The target was a bacterial protein containing a DUF1667 domain. Its binding site combined a stretch of strands rich in threonine and leucine, the loops around them, and a helical face bearing methionine and phenylalanine. The structures and binding effects described here all came from computation, not measurement.

Target sequence: MNRKLICIVCPKGCEISVEYNEATKEIIKMTGQACRRGEEYARAECISPTRMLTTTVRIKGGGLLPVRTDKPVPRGLMFECMKAINRAEAPRDAKVGDVIIPNILGTGSDIIATANA

The starting design, a minibinder of 91 residues: DHEKRRVAVAVARIFAAIARKTGKSGKEIARIAIRLARKELGPEYARLVRKLERAVENNLDNALDEVAQLVIEDDDEELAYYFFLNILENQ

The binder met the site mainly through its fourth and fifth helices and nearby loops. Helix 4 lay against the target's Arg51, Met52 and Thr54, while helix 5 reached from the target's Leu53, Thr55 and Thr56 across to its Phe79, Met82 and Asn86. Each mutant was compared with the parent sequence, meaning the best design up to that point.

The first mutant was Glu66→Lys + Leu70→Phe + Glu89→Ser. In helix 4, Glu66 had hydrogen-bonded to the target's Thr54 and Leu70 had rested on its Met52; in helix 5, Glu89 had hydrogen-bonded to its Asn86. The mutant came out far behind in the prediction, with no reliable placement on the target. Lysine cannot accept a hydrogen bond as glutamate does, which may have mattered, but the three effects could not be separated.

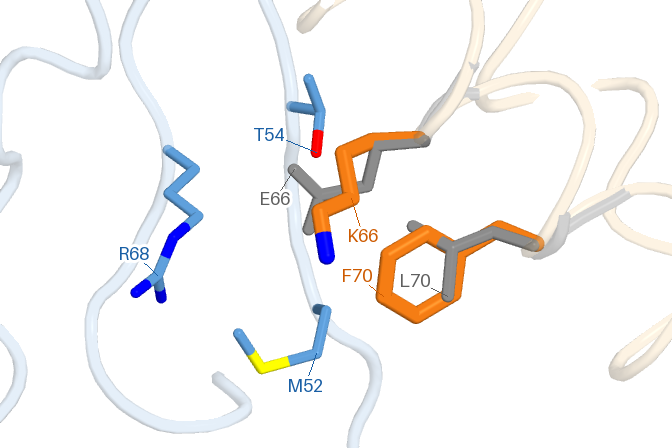
Glu66→Lys and Leu70→Phe laid onto the parent's pose, with old side chains in gray, new ones in orange, and the target's Met52, Thr54 and Arg68 in blue. The close-ups each come from a single predicted structure, whose polar contacts are dashed; a bond that most other predictions lack is treated as absent in the text.

Leu70→Lys changed only the leucine that lay against the target's Met52. It came out ahead in the prediction and became the parent sequence. The lysine had no lasting partner in this model; elsewhere, the binder's Leu79 gained contact with target Thr54, and its Asp74 lost contact with target Arg51. A flexible, polar side chain may have let the neighboring helices settle more favorably.

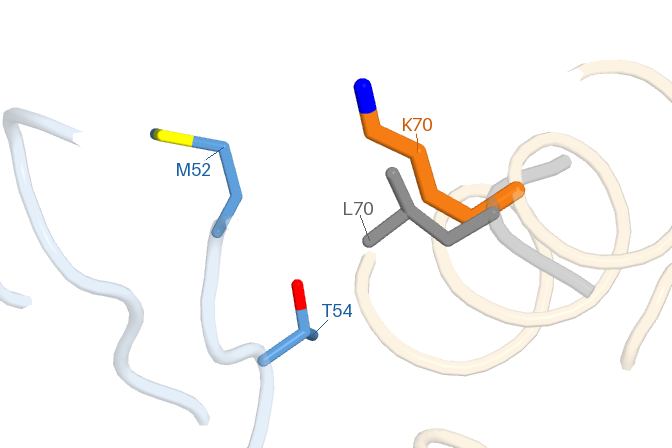
Leu70→Lys beside the target's Met52 and Thr54.

Ala55→Ser + Glu66→Leu + Tyr82→Arg involved three helices. Ala55 in helix 3 had grazed the target's Leu64, Glu66 had bonded to its Thr54, and Tyr82 in helix 5 had nestled against its Met78, Phe79 and Met82. The prediction put this mutant far behind, and no convincing complex emerged. Both the loss of a hydrogen-bond acceptor and the arrival of a charge at a hydrophobic patch were plausible causes.

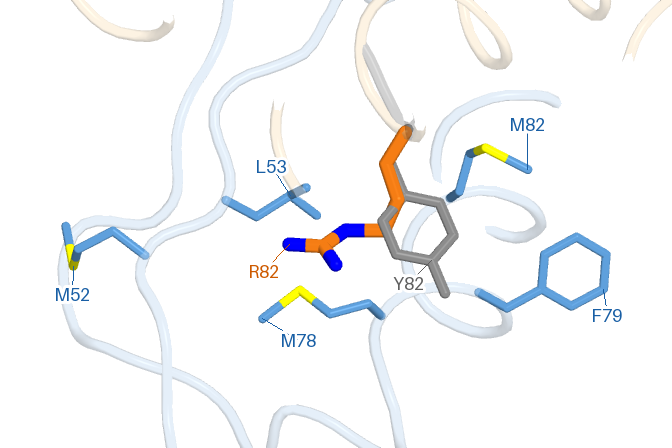
Tyr82→Arg laid onto the parent's pose, with the target's Met52, Leu53, Met78, Phe79 and Met82.

Val49→Phe enlarged a helix 3 residue that had no consistent contact with the target. It came out about level in the prediction and was not retained. The phenylalanine did not engage the target either, suggesting that this position could take extra bulk without contributing to recognition.

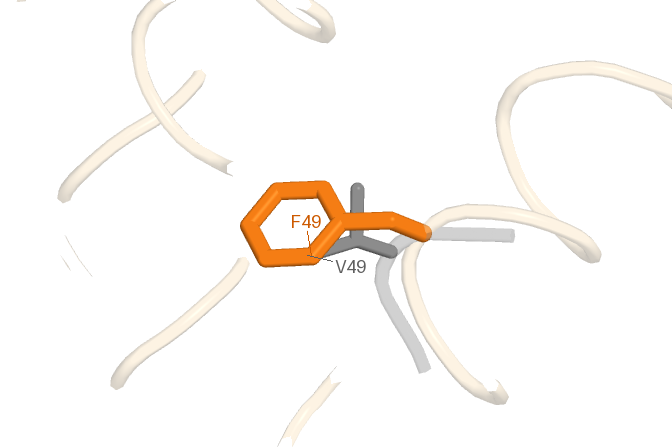
Val49→Phe, with no target residue near enough to be drawn.

In Glu78→Lys + Tyr82→Phe + Asn90→Asp, Glu78 of helix 5 had formed a salt bridge with the target's Arg75, and Tyr82 had covered the hydrophobic patch. Asn90, in the binder's tail, had hydrogen-bonded to the target's Arg58, Asn86 and Thr56 backbone and touched its Leu64. This combination fell far behind in the prediction and could not be docked with confidence. Lysine facing arginine would turn attraction into repulsion, although the lost tyrosine hydroxyl or asparagine amide could also have counted.

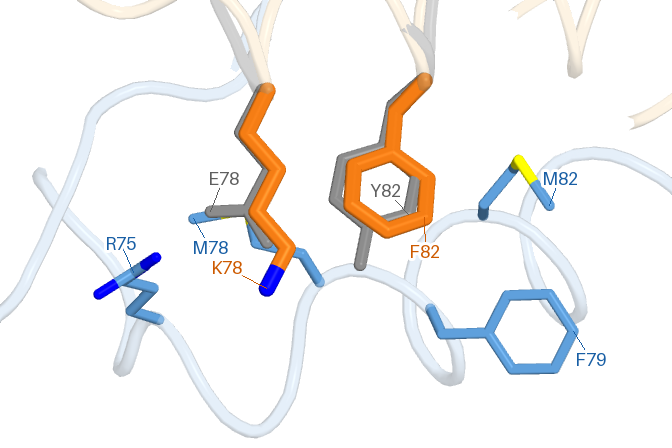
Tyr82→Phe and Glu78→Lys laid onto the parent's pose, with the target's Arg75, Met78, Phe79 and Met82.

Asn90→Trp altered only that tail residue, the hydrogen-bonding partner of the target's Thr56, Arg58 and Asn86. The mutant came out behind in the prediction. Tryptophan lay against the target's Lys83 and Asn86 but made none of the former hydrogen bonds. The binder's Tyr82 also lost touch with target Phe79, and its Leu60 replaced its Ile87 against target Leu64. A large ring was apparently a poor exchange for a small amide with well-placed polar partners.

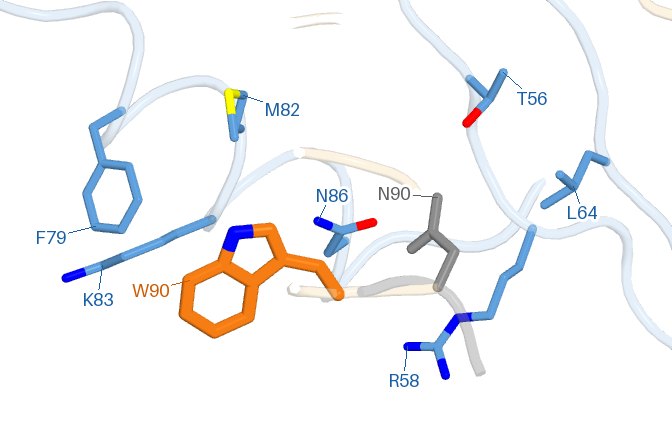
Asn90→Trp among the target's Thr56, Arg58, Leu64, Phe79, Met82, Lys83 and Asn86.

Next came Asn59→Asp + Glu66→Tyr + Phe83→Tyr. The loop residue Asn59 had hydrogen-bonded to the backbone of the target's Asn116, Glu66 had bonded to its Thr54, and Phe83 in helix 5 had lain across its Thr55 and Thr56. In the prediction the mutant ended far behind, without a dependable binding arrangement. Either tyrosine might have crowded the target's strand, and the aspartate could not donate a hydrogen bond as the amide could.

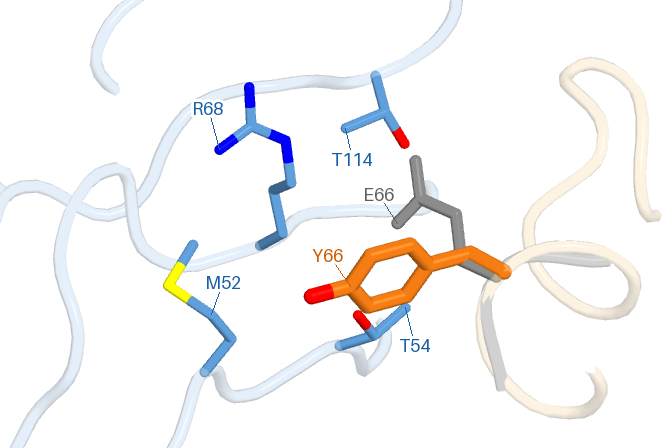
Glu66→Tyr laid onto the parent's pose, with the target's Met52, Thr54, Arg68 and Thr114.

Phe83→Leu + Leu85→Ile + Ile87→Gln lay wholly within helix 5. Phe83 had covered the target's Thr55 and Thr56, Leu85 had met its Met82, and Ile87 its Leu64. This mutant came out far behind in the prediction, and its position on the target was unresolved. Shrinking one side chain, rebranching another and making a third polar probably spoiled the fit of this nonpolar surface, though no one mutation could be blamed.

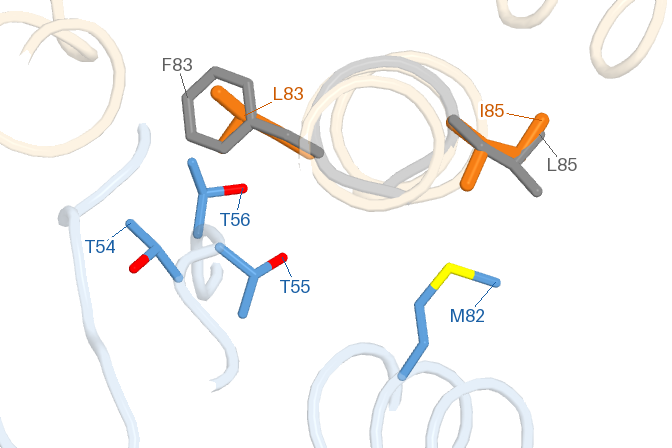
Phe83→Leu and Leu85→Ile laid onto the parent's pose, with the target's Thr54, Thr55, Thr56 and Met82.

Of the residues replaced in Pro43→Asp + Ile72→Lys + Leu85→Gly, only Leu85 had consistently touched the target, at Met82; Pro43 sat in a loop and Ile72 in helix 4. The prediction placed the mutant behind. None of the new residues held a contact with the target. Glycine removed the packing against the methionine and tends to destabilize helices, making it a reasonable but unproven suspect.

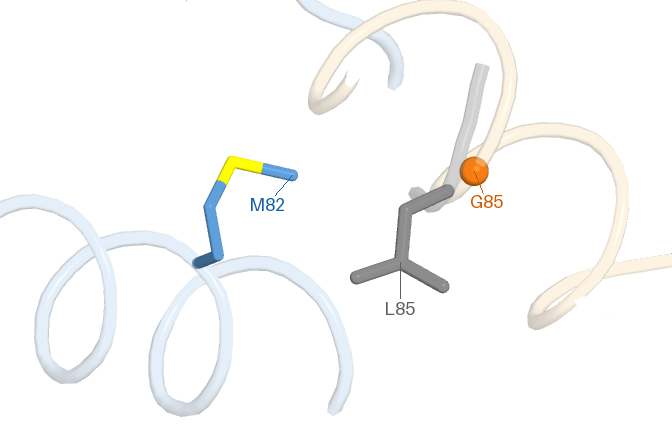
Leu85→Gly opposite the target's Met82.

Leu79→Tyr replaced a helix 5 leucine that had fitted against the target's Leu53 and Thr54. It came out far behind in the prediction, leaving no trustworthy complex. The likely inference was that the space beside this stretch of target chain could not accommodate a long, rigid aromatic side chain.

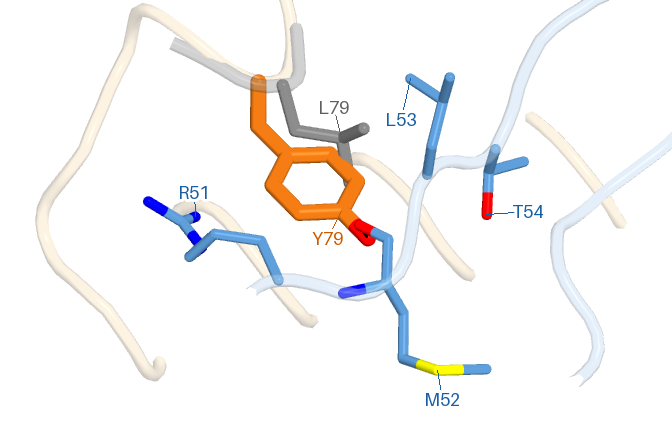
Leu79→Tyr with the target's Arg51, Met52, Leu53 and Thr54.

The mutations Leu60→Thr + Ala63→Ser + Asn90→Asp followed. The loop residue Leu60 had leaned on the target's Thr56 and Pro66, Ala63 in helix 4 had brushed its Thr54 and Pro66, and Asn90 had made the tail's hydrogen bonds. The result was far behind in the prediction, with no settled binding mode. Two nonpolar contacts had become more polar, and aspartate lacked the donor needed for a backbone carbonyl. Asn90→Asp had now appeared in two large setbacks, but never alone.

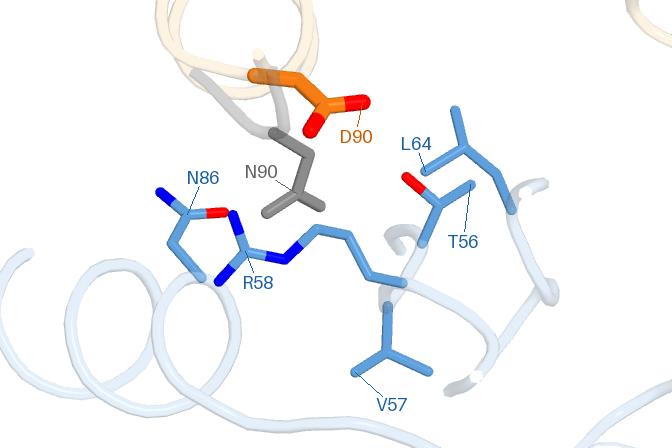
Asn90→Asp with the target's Thr56, Val57, Arg58, Leu64 and Asn86.

Tyr82→Arg was then made by itself, replacing the ring that lay on the target's Met78, Phe79 and Met82. This single mutation left the design far behind in the prediction, with no credible placement. Methionine and phenylalanine pack well against an aromatic ring but offer little compensation for stripping water from a charge. That probable mismatch could have sufficed to explain the earlier triple mutant containing this arginine.

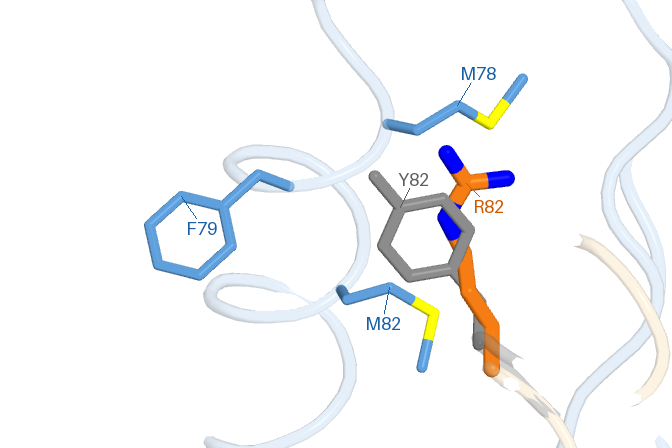
Tyr82→Arg facing the target's Met78, Phe79 and Met82.

Val9→Pro + Ala17→Asp + Pro43→Asp changed two residues of helix 1 and one in a loop, none in regular contact with the target. The mutant came out ahead in the prediction, and all three mutations joined Lys70 in the parent sequence. The new residues also stayed clear of the target, so contacts did not explain the gain, and proline within a helix is usually unfavorable. Pro43→Asp had now featured in both a gain and a loss, showing how little a combined result reveals about one member.

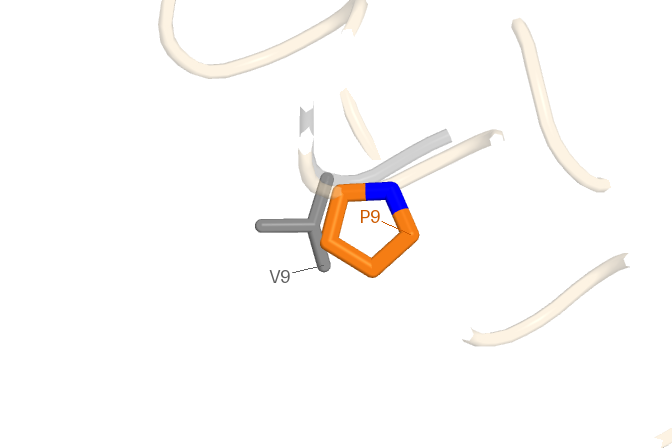
Val9→Pro, with no target residue close enough to be shown.

In Arg5→Leu + Asn59→His + Glu78→Lys, Arg5 of helix 1 had lacked a target partner, whereas Asn59 had bonded to the backbone of the target's Asn116 and Glu78 had paired with its Arg75. The prediction left this mutant far behind and gave it no clear position. A second large loss involving Glu78→Lys was consistent with charge repulsion, although other mutations again accompanied it.

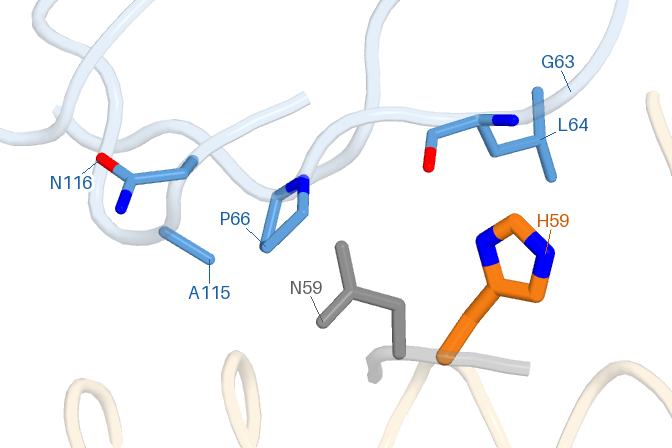
Asn59→His laid onto the parent's pose, with the target's Gly63, Leu64, Pro66, Ala115 and Asn116.

Lys70→Met exchanged the helix 4 lysine, which in the current parent sequence rested against the target's Met52. It came out far behind in the prediction, and no reliable complex was found. Methionine resembles lysine in length and flexibility but has no charged tip. Since lysine had also surpassed leucine, its amino group seemed more useful here than added hydrophobicity, though the contacts did not account for the size of the loss.

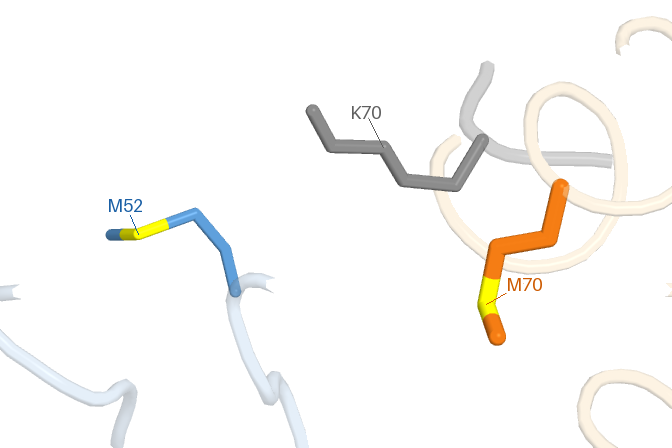
Lys70→Met next to the target's Met52.

Leu60→Ile + Asp75→Gly + Leu79→Asn altered two loop residues and one in helix 5. Leu60 had touched the target's Thr56 and Pro66, Asp75 had no regular partner, and Leu79 had lain against the target's Leu53 and Thr54. This mutant came out ahead in the prediction and became the parent sequence. Asn79 kept the leucine's contacts and added a hydrogen bond to the backbone of target Thr54, while Ile60 met target Thr56 and Leu64.

Nearby, the binder's Asn58 gained packing and a backbone hydrogen bond with target Leu64, and its Asn62 reached target Pro66. Its Asn59 lost the bond to target Asn116, and its Ile87 left target Leu64. Asparagine, close to leucine in size, may have fitted where tyrosine could not while also satisfying a backbone group, but the credit could not be divided among the three mutations.

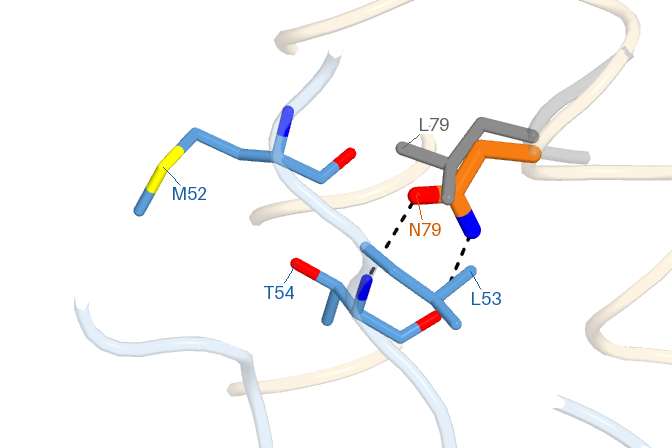
Leu79→Asn with the target's Met52, Leu53 and Thr54.

That mutant was the best design overall and came out far ahead of the start in the prediction, with a confidently modelled interface. It carried Val9→Pro + Ala17→Asp + Pro43→Asp + Leu60→Ile + Leu70→Lys + Asp75→Gly + Leu79→Asn.

Final sequence: DHEKRRVAPAVARIFADIARKTGKSGKEIARIAIRLARKELGDEYARLVRKLERAVENNIDNALDEVAQKVIEDGDEENAYYFFLNILENQ

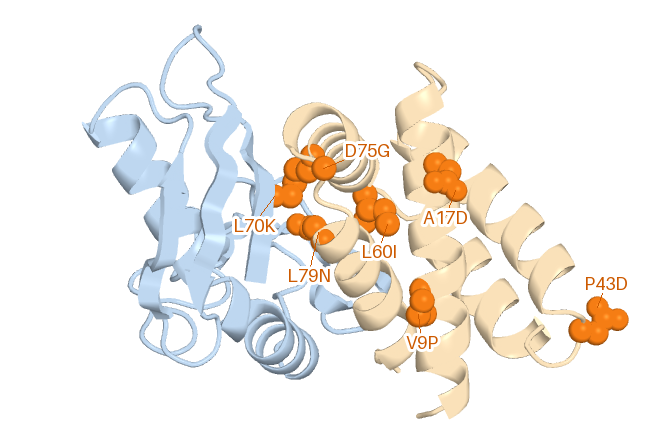
The whole final complex, with the target in pale blue, the binder in pale orange, and side chains that differ from the start as orange spheres.

For this target, the predictions favored nonpolar packing from helix 5, surrounded by well-matched polar groups. The clearest preferences came from single mutations: aromatic tyrosine over arginine at binder position 82, against the target's Met78, Phe79 and Met82; a small, hydrogen-bonding amide over tryptophan at 90; and lysine over leucine or methionine at 70, where it finally bonded to the backbone of target Met52. Position 79 suited a compact side chain, either leucine or an asparagine able to reach the backbone of target Thr54.

Other preferences rested on modelled contacts and combined mutations. The binder's Phe83, Leu85 and Ile60 supplied nonpolar surface for the target's Thr55, Thr56, Met82 and Leu64, while its Glu66 and Glu78 offered acidic partners to the target's Thr54 and Arg75. The binder's Asn58, Asn62 and Asn86 added hydrogen bonds but were never varied. The predictions argued against a positive charge at 82, bulky rings at 79 or 90 and a nonpolar residue at 70, and, less certainly, against replacing either glutamate or stripping the side chain from position 85.